# Substitutions in a minibinder against a Nocardiopsis SnoaL-like protein

The target was a SnoaL-like domain-containing protein from Nocardiopsis.

Target sequence: MLDRDELQDFLDAYGRELVSGDLDRVAARYTYPVCVVGEEATLALSAPGELKATLGRTARRYQERGVTDLALELRGVEELTDHLVWVDVRRAARASDGKEILVEGRRYLLRVADSSCMICVVVPTGPA

Starting binder: MVKVIIPPEFREKVEKVLRKRGVTEEELEDEEIFNEKILDYLQEHPDFFSGIREFAKAIKEESQ

All structures and outcomes here are computational predictions, and none comes from an assay.

## 1. P46Y

The binder's P46 sat in a loop, only grazing target residues T58, R61 and R65. With P46Y, predicted affinity rose sharply, and this mutant became the parent sequence, the design to which further substitutions were applied. Y46 lay against target R61 and made a backbone hydrogen bond to R57. The larger ring probably filled surface that proline had left unused.

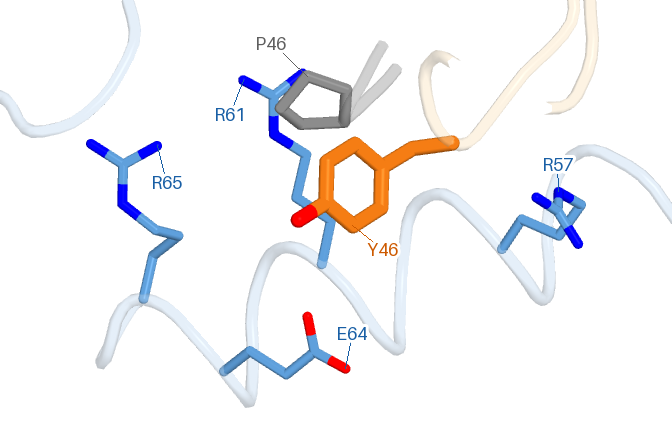
P46Y beside target R57, R61, E64 and R65, with the old side chain gray, the new one orange and target residues blue. In every panel, a dashed line is a polar contact in that particular model; a bond that most other predictions lack is treated as absent in the text.

## 2. K3L+V4F+D47N

In the binder's strand, K3 paired with the backbone of target A44 and V4 touched L43, while loop residue D47 contacted target T54 and T58. The outcome was a steep decline in predicted binding. The mutant could not be placed reliably on the target, so no contacts explain the loss.

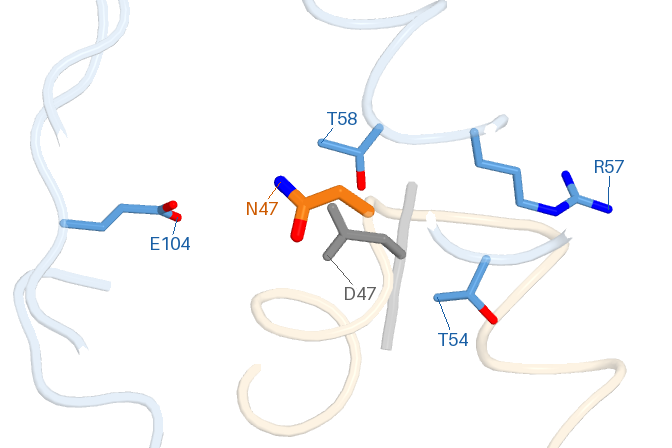
D47N with target T54, R57, T58 and E104.

## 3. F49P+A56G+K60R

In the binder's fourth helix, F49 rested on target V36, T54, R106, V122 and P124, A56 skimmed E39 and E40, and K60 formed a salt bridge with E39. The mutant was predicted to hold the target better and became the parent sequence. P49 kept all those partners except T54, G56 contributed little contact, and R60 bridged both glutamates. Proline suits a helix's first turn and arginine can span neighboring carboxylates, so either may have helped.

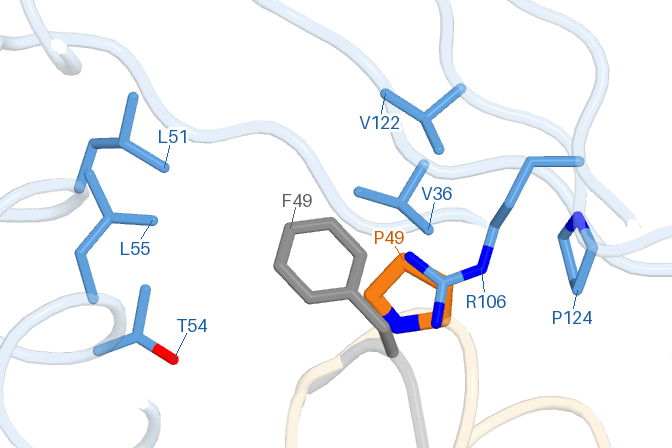
F49P among target V36, T54, R106, V122 and P124.

## 4. Q43D

Q43, in the binder's third helix, leaned on target R57 and made a backbone hydrogen bond to R61. The mutant was computed to be much looser than the parent sequence. D43 gained a salt bridge to R57, but the backbone bonds from positions 43 and 45 to target R61, and from Y46 to T58, disappeared. The charge pair apparently did not compensate for a poorly seated loop.

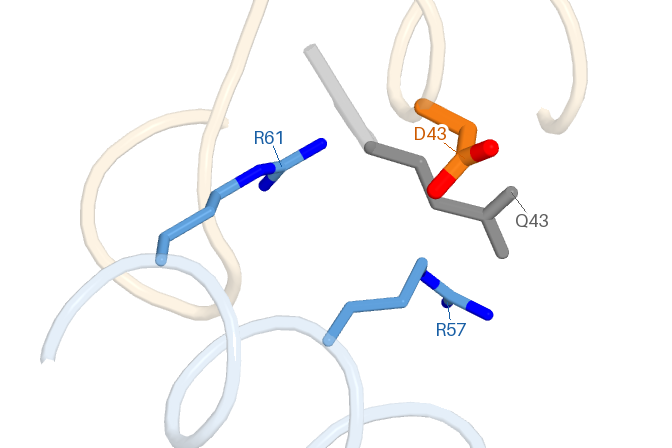
Q43D near target R57 and R61.

## 5. M1Q+F10L+D47I

The binder's M1 bonded through its backbone to target E50, F10 covered E40, and D47 formed salt bridges with R91 and R106. In predicted binding, this mutant was severely impaired. Q1 kept the backbone bond, but L10 hardly reached E40 and I47 found no stable partner. Losing the aspartate's charge was a plausible cause, though not an isolated one.

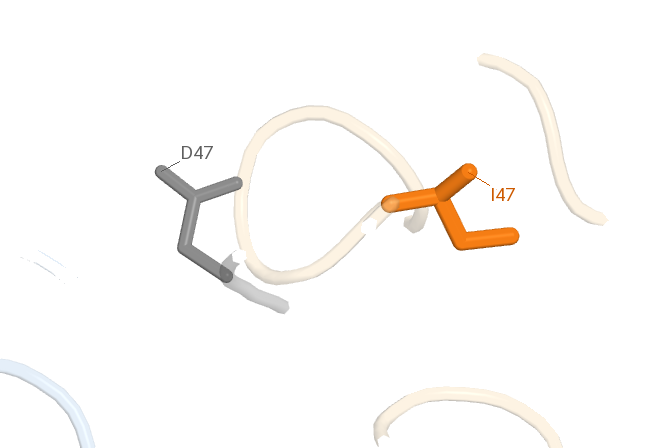
D47I, with the old binder laid onto the new pose and no target residue close enough to draw.

## 6. I6V+Y46V+I52S

The binder's I6 touched target A41 and I52 touched L43, while Y46 now spread across R61, Y62, R65 and L102. Predicted affinity fell far below that of the parent sequence, and no dependable binding arrangement emerged. All three side chains had shrunk, so lost packing is a reasonable guess.

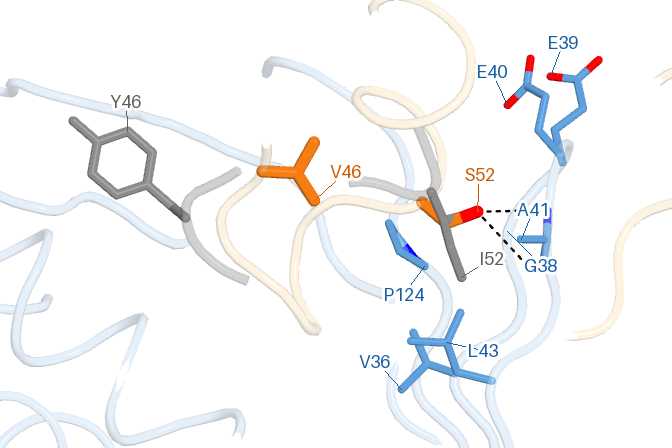
I52S and Y46V, with target residues including V36, A41, L43 and P124.

## 7. F10Y+H45S+R53I

The binder's F10 lay on target E40, H45 made a backbone bond to R61, and R53 rested on P124 and G126. The outcome was an improvement in predicted binding, and all three substitutions entered the parent sequence. Each new residue kept the same partners, so the contacts do not explain the gain. Isoleucine may suit the uncharged proline and glycine surface, but its share cannot be separated out.

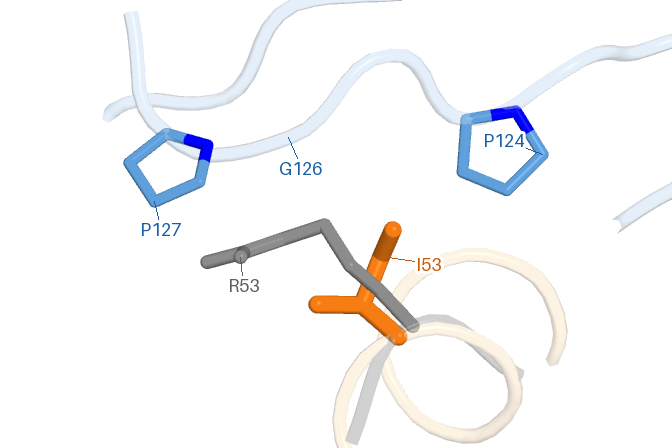
R53I against target P124, G126 and P127.

## 8. I6V+Q43E+P49F

On the binder, I6 contacted target A41, Q43 engaged R57 and R61, and P49 sat among V36, R106, V122 and P124. The mutant was predicted to stick far less well than the parent sequence. E43 added a salt bridge to R57, and F49 reached L45, L51, T54 and L55 but left P124. V6 lost A41, and Y46 lost its backbone bond to T58. The bulkier ring may have shifted the binder, though any of the three could have contributed.

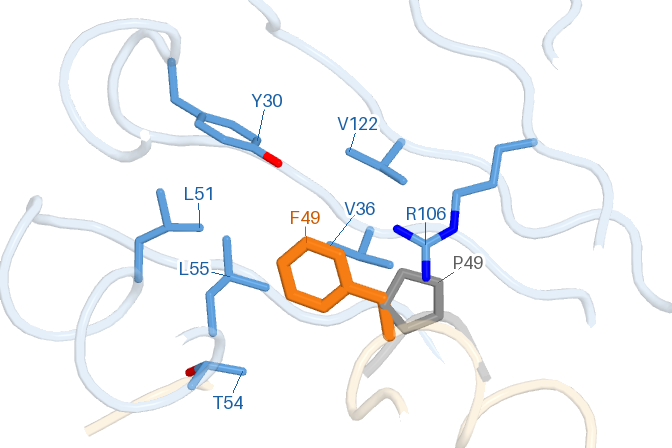
P49F among target V36, L51, T54, L55, R106 and V122.

## 9. I53N

The binder's I53 packed against target P124 and G126. This mutant came out much looser in the prediction. N53 only brushed that pair, and Y46 lost contact with target T58, Y62 and R65. Both arginine and isoleucine had covered the patch, suggesting that it needs more nonpolar carbon than asparagine offers.

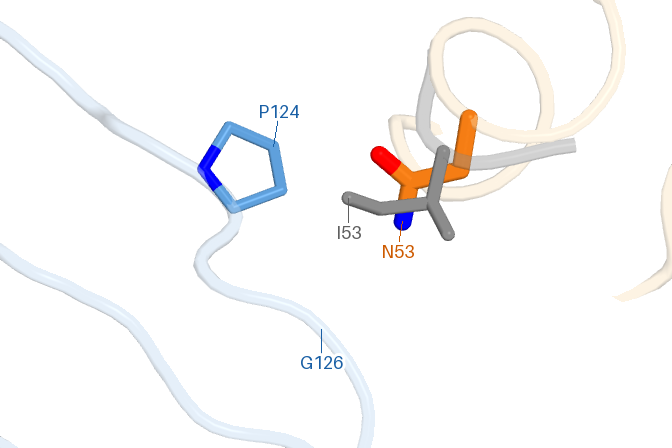
I53N beside target P124 and G126.

## 10. S50D

S50, early in the binder's fourth helix, hydrogen-bonded to target E104 and R106. Predicted binding was badly impaired. D50 formed a salt bridge with R106 but also pressed its negative charge against E104. A neutral hydroxyl can serve both neighbors, whereas a carboxylate probably repels one.

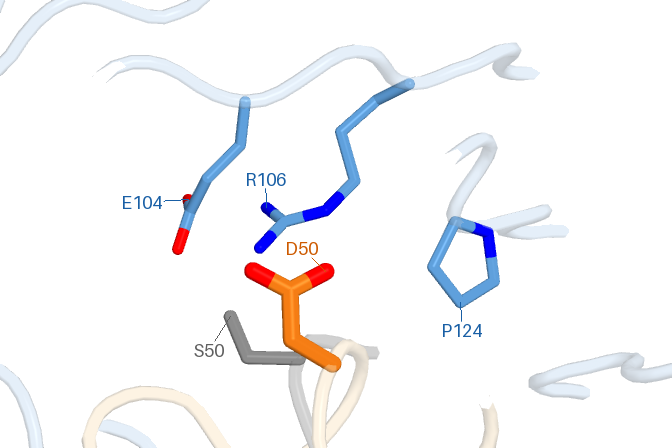
S50D with target E104, R106 and P124.

## 11. P7L+Y10W+F48H

The binder's P7 and Y10 both touched target E40, and F48 lay on L43, L45 and T54. Predicted affinity was lowered relative to the parent sequence. L7 gained a backbone bond with E40 and W10 still covered it, but H48 lost L45. A smaller, more polar ring may fit those leucines poorly, although it was not tested alone.

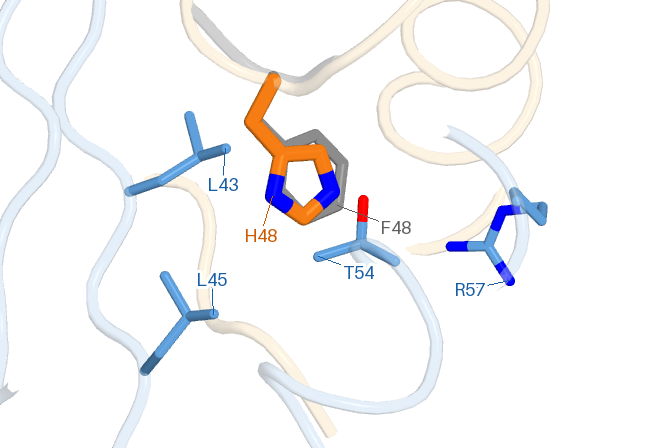
F48H near target L43, L45, T54 and R57.

## 12. D47T

The binder's D47 touched target T58 and paired with R91 and R106, despite the like charge of nearby E104. The result was a large decline in predicted binding. T47 contacted T58, Y62 and L102 and hydrogen-bonded to E104, but both salt bridges were gone. This single substitution suggests that the charge mattered, consistent with the losses in mutants carrying N47 or I47.

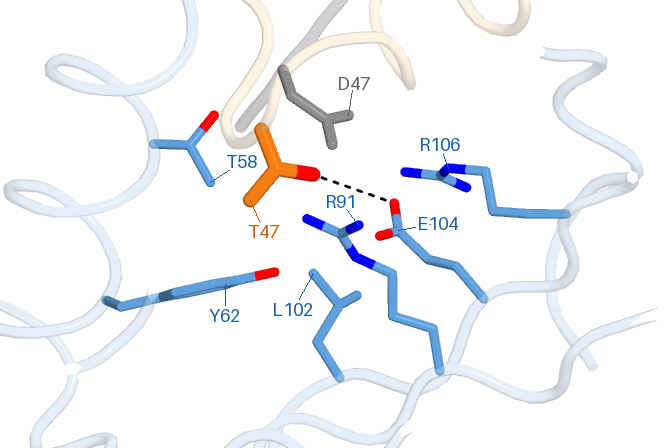
D47T among target T58, Y62, R91, L102, E104 and R106.

## 13. I38V+Q43D+P49F

The binder's I38 had no lasting target contact, Q43 met target R57 and R61, and P49 touched V36, R106, V122 and P124. The mutant was modelled as holding the target less well than the parent sequence. V38 stayed out of contact, D43 bridged both arginines, and F49 traded P124 for T54 and L55. Y46 again lost its bond to T58, which may have offset the new charge pairs.

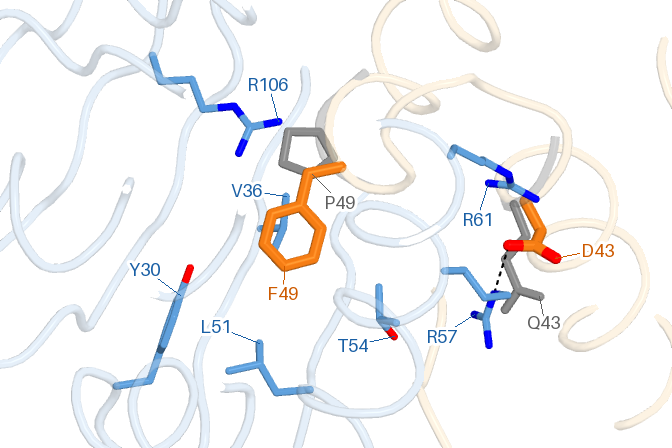
P49F and Q43D, with target residues including V36, T54, R57, R61 and R106.

## 14. I5Q+Y10K+S45H

The binder's I5 paired with the backbone of target T42, Y10 covered E40, and S45 bonded through its backbone to R61. The mutant was predicted to be looser. Both backbone interactions survived, and K10 replaced ring packing with a salt bridge to E40. An exposed charge pair may be worth less than that packing, but the contacts leave the cause uncertain.

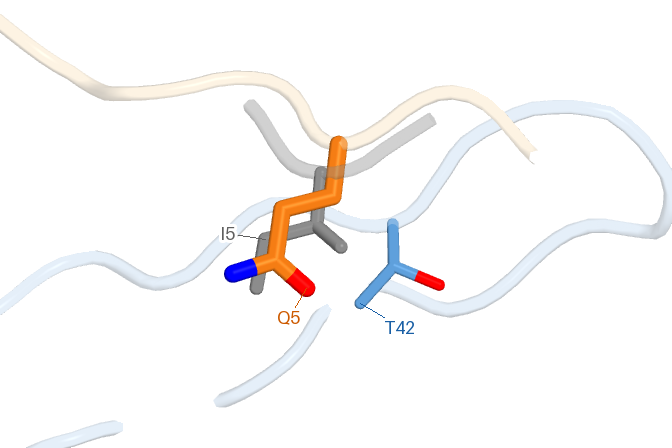
I5Q beside target T42.

## 15. Q43K+P49F+S50D

The binder's Q43 lay against target R57, P49 occupied the patch around V36 and P124, and S50 bonded to E104 and R106. Computed binding was impaired. K43 put like charge beside R57, as did D50 beside E104, while F49 reached L51 and L55 but left R106 and P124. Repulsion probably contributed, yet the drop was smaller than with S50D alone, so the effects did not appear simply additive.

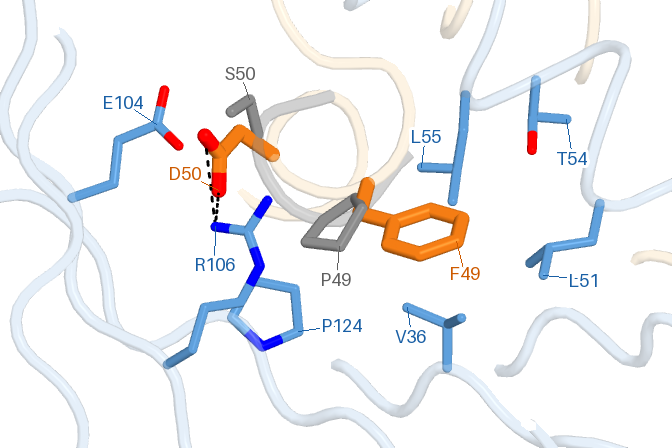
P49F and S50D, with target residues including V36, L51, L55, E104 and R106.

## 16. M1R

The binder's N-terminal M1 made a backbone hydrogen bond to target E50. Predicted affinity was essentially neither raised nor lowered, and the parent sequence was kept. R1 retained that bond without adding a salt bridge, suggesting that the side chain mattered little here.

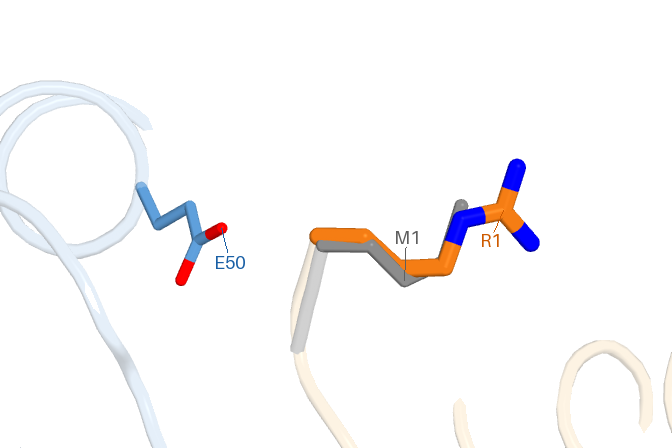
M1R next to target E50.

## 17. I5Q+I6H+I59Q

The binder's I5 paired with target T42, I6 touched A41, and I59 rested on E40. The outcome was a sharp decline in predicted binding, with no trustworthy model of the complex. Replacing three isoleucines with polar residues could have weakened the interface or the binder's own fold.

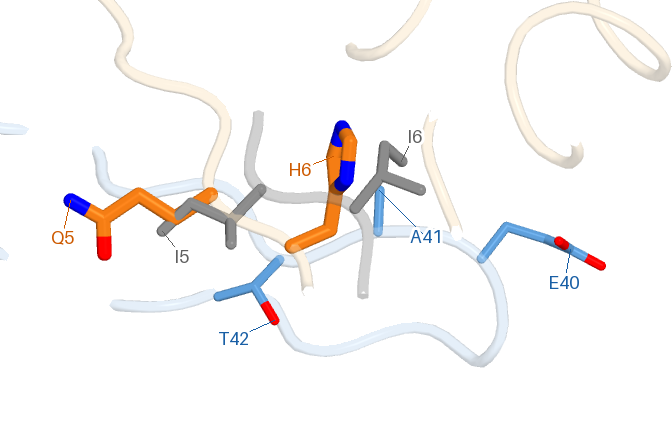
I5Q and I6H near target E40, A41 and T42.

## What the predictions favor

The best design was mutant 7, carrying F10Y+H45S+P46Y+F49P+R53I+A56G+K60R, and it was predicted to bind far better than the starting binder.

Final sequence: MVKVIIPPEYREKVEKVLRKRGVTEEELEDEEIFNEKILDYLQESYDFPSGIIEFGKAIREESQ

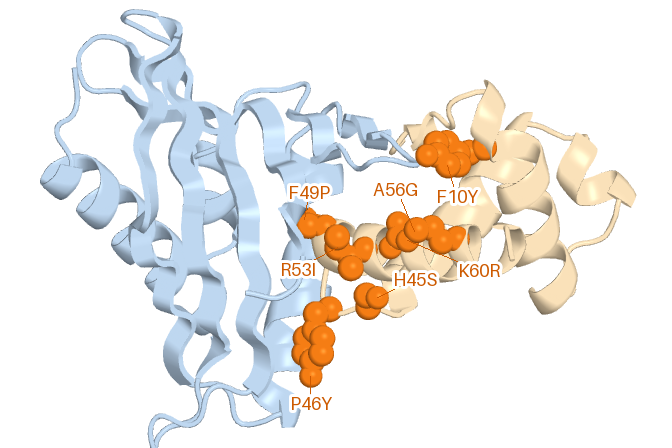
The whole final complex, with the target pale blue, the binder pale orange and side chains that differ from the start as orange spheres.

The predictions favor a binder strand that pairs through positions 3 and 5 with target A44 and T42, followed downstream by a closely seated loop and helix. Single substitutions gave the clearest evidence. They support tyrosine at binder position 46 over target R61, Y62 and R65, aspartate at 47 for R91 and R106, neutral serine at 50 between E104 and R106, and nonpolar bulk at 53 on P124 and G126. Neutral glutamine at 43 fared better than aspartate, while position 1 tolerated arginine.

Combined substitutions more tentatively favor hydrophobic binder residues at 6, 48 and 52 along target A41, L43 and L45, and compact proline at 49. They also point to an aromatic ring at 10 over target E40 and arginine at 60 for E39 and E40.

The changes to avoid are a charge at binder position 43, a carboxylate at 50, loss of the carboxylate at 47, and small or polar replacements for the packing residues. A new salt bridge alone was a poor guide, since several mutants gained one and were still predicted to bind worse.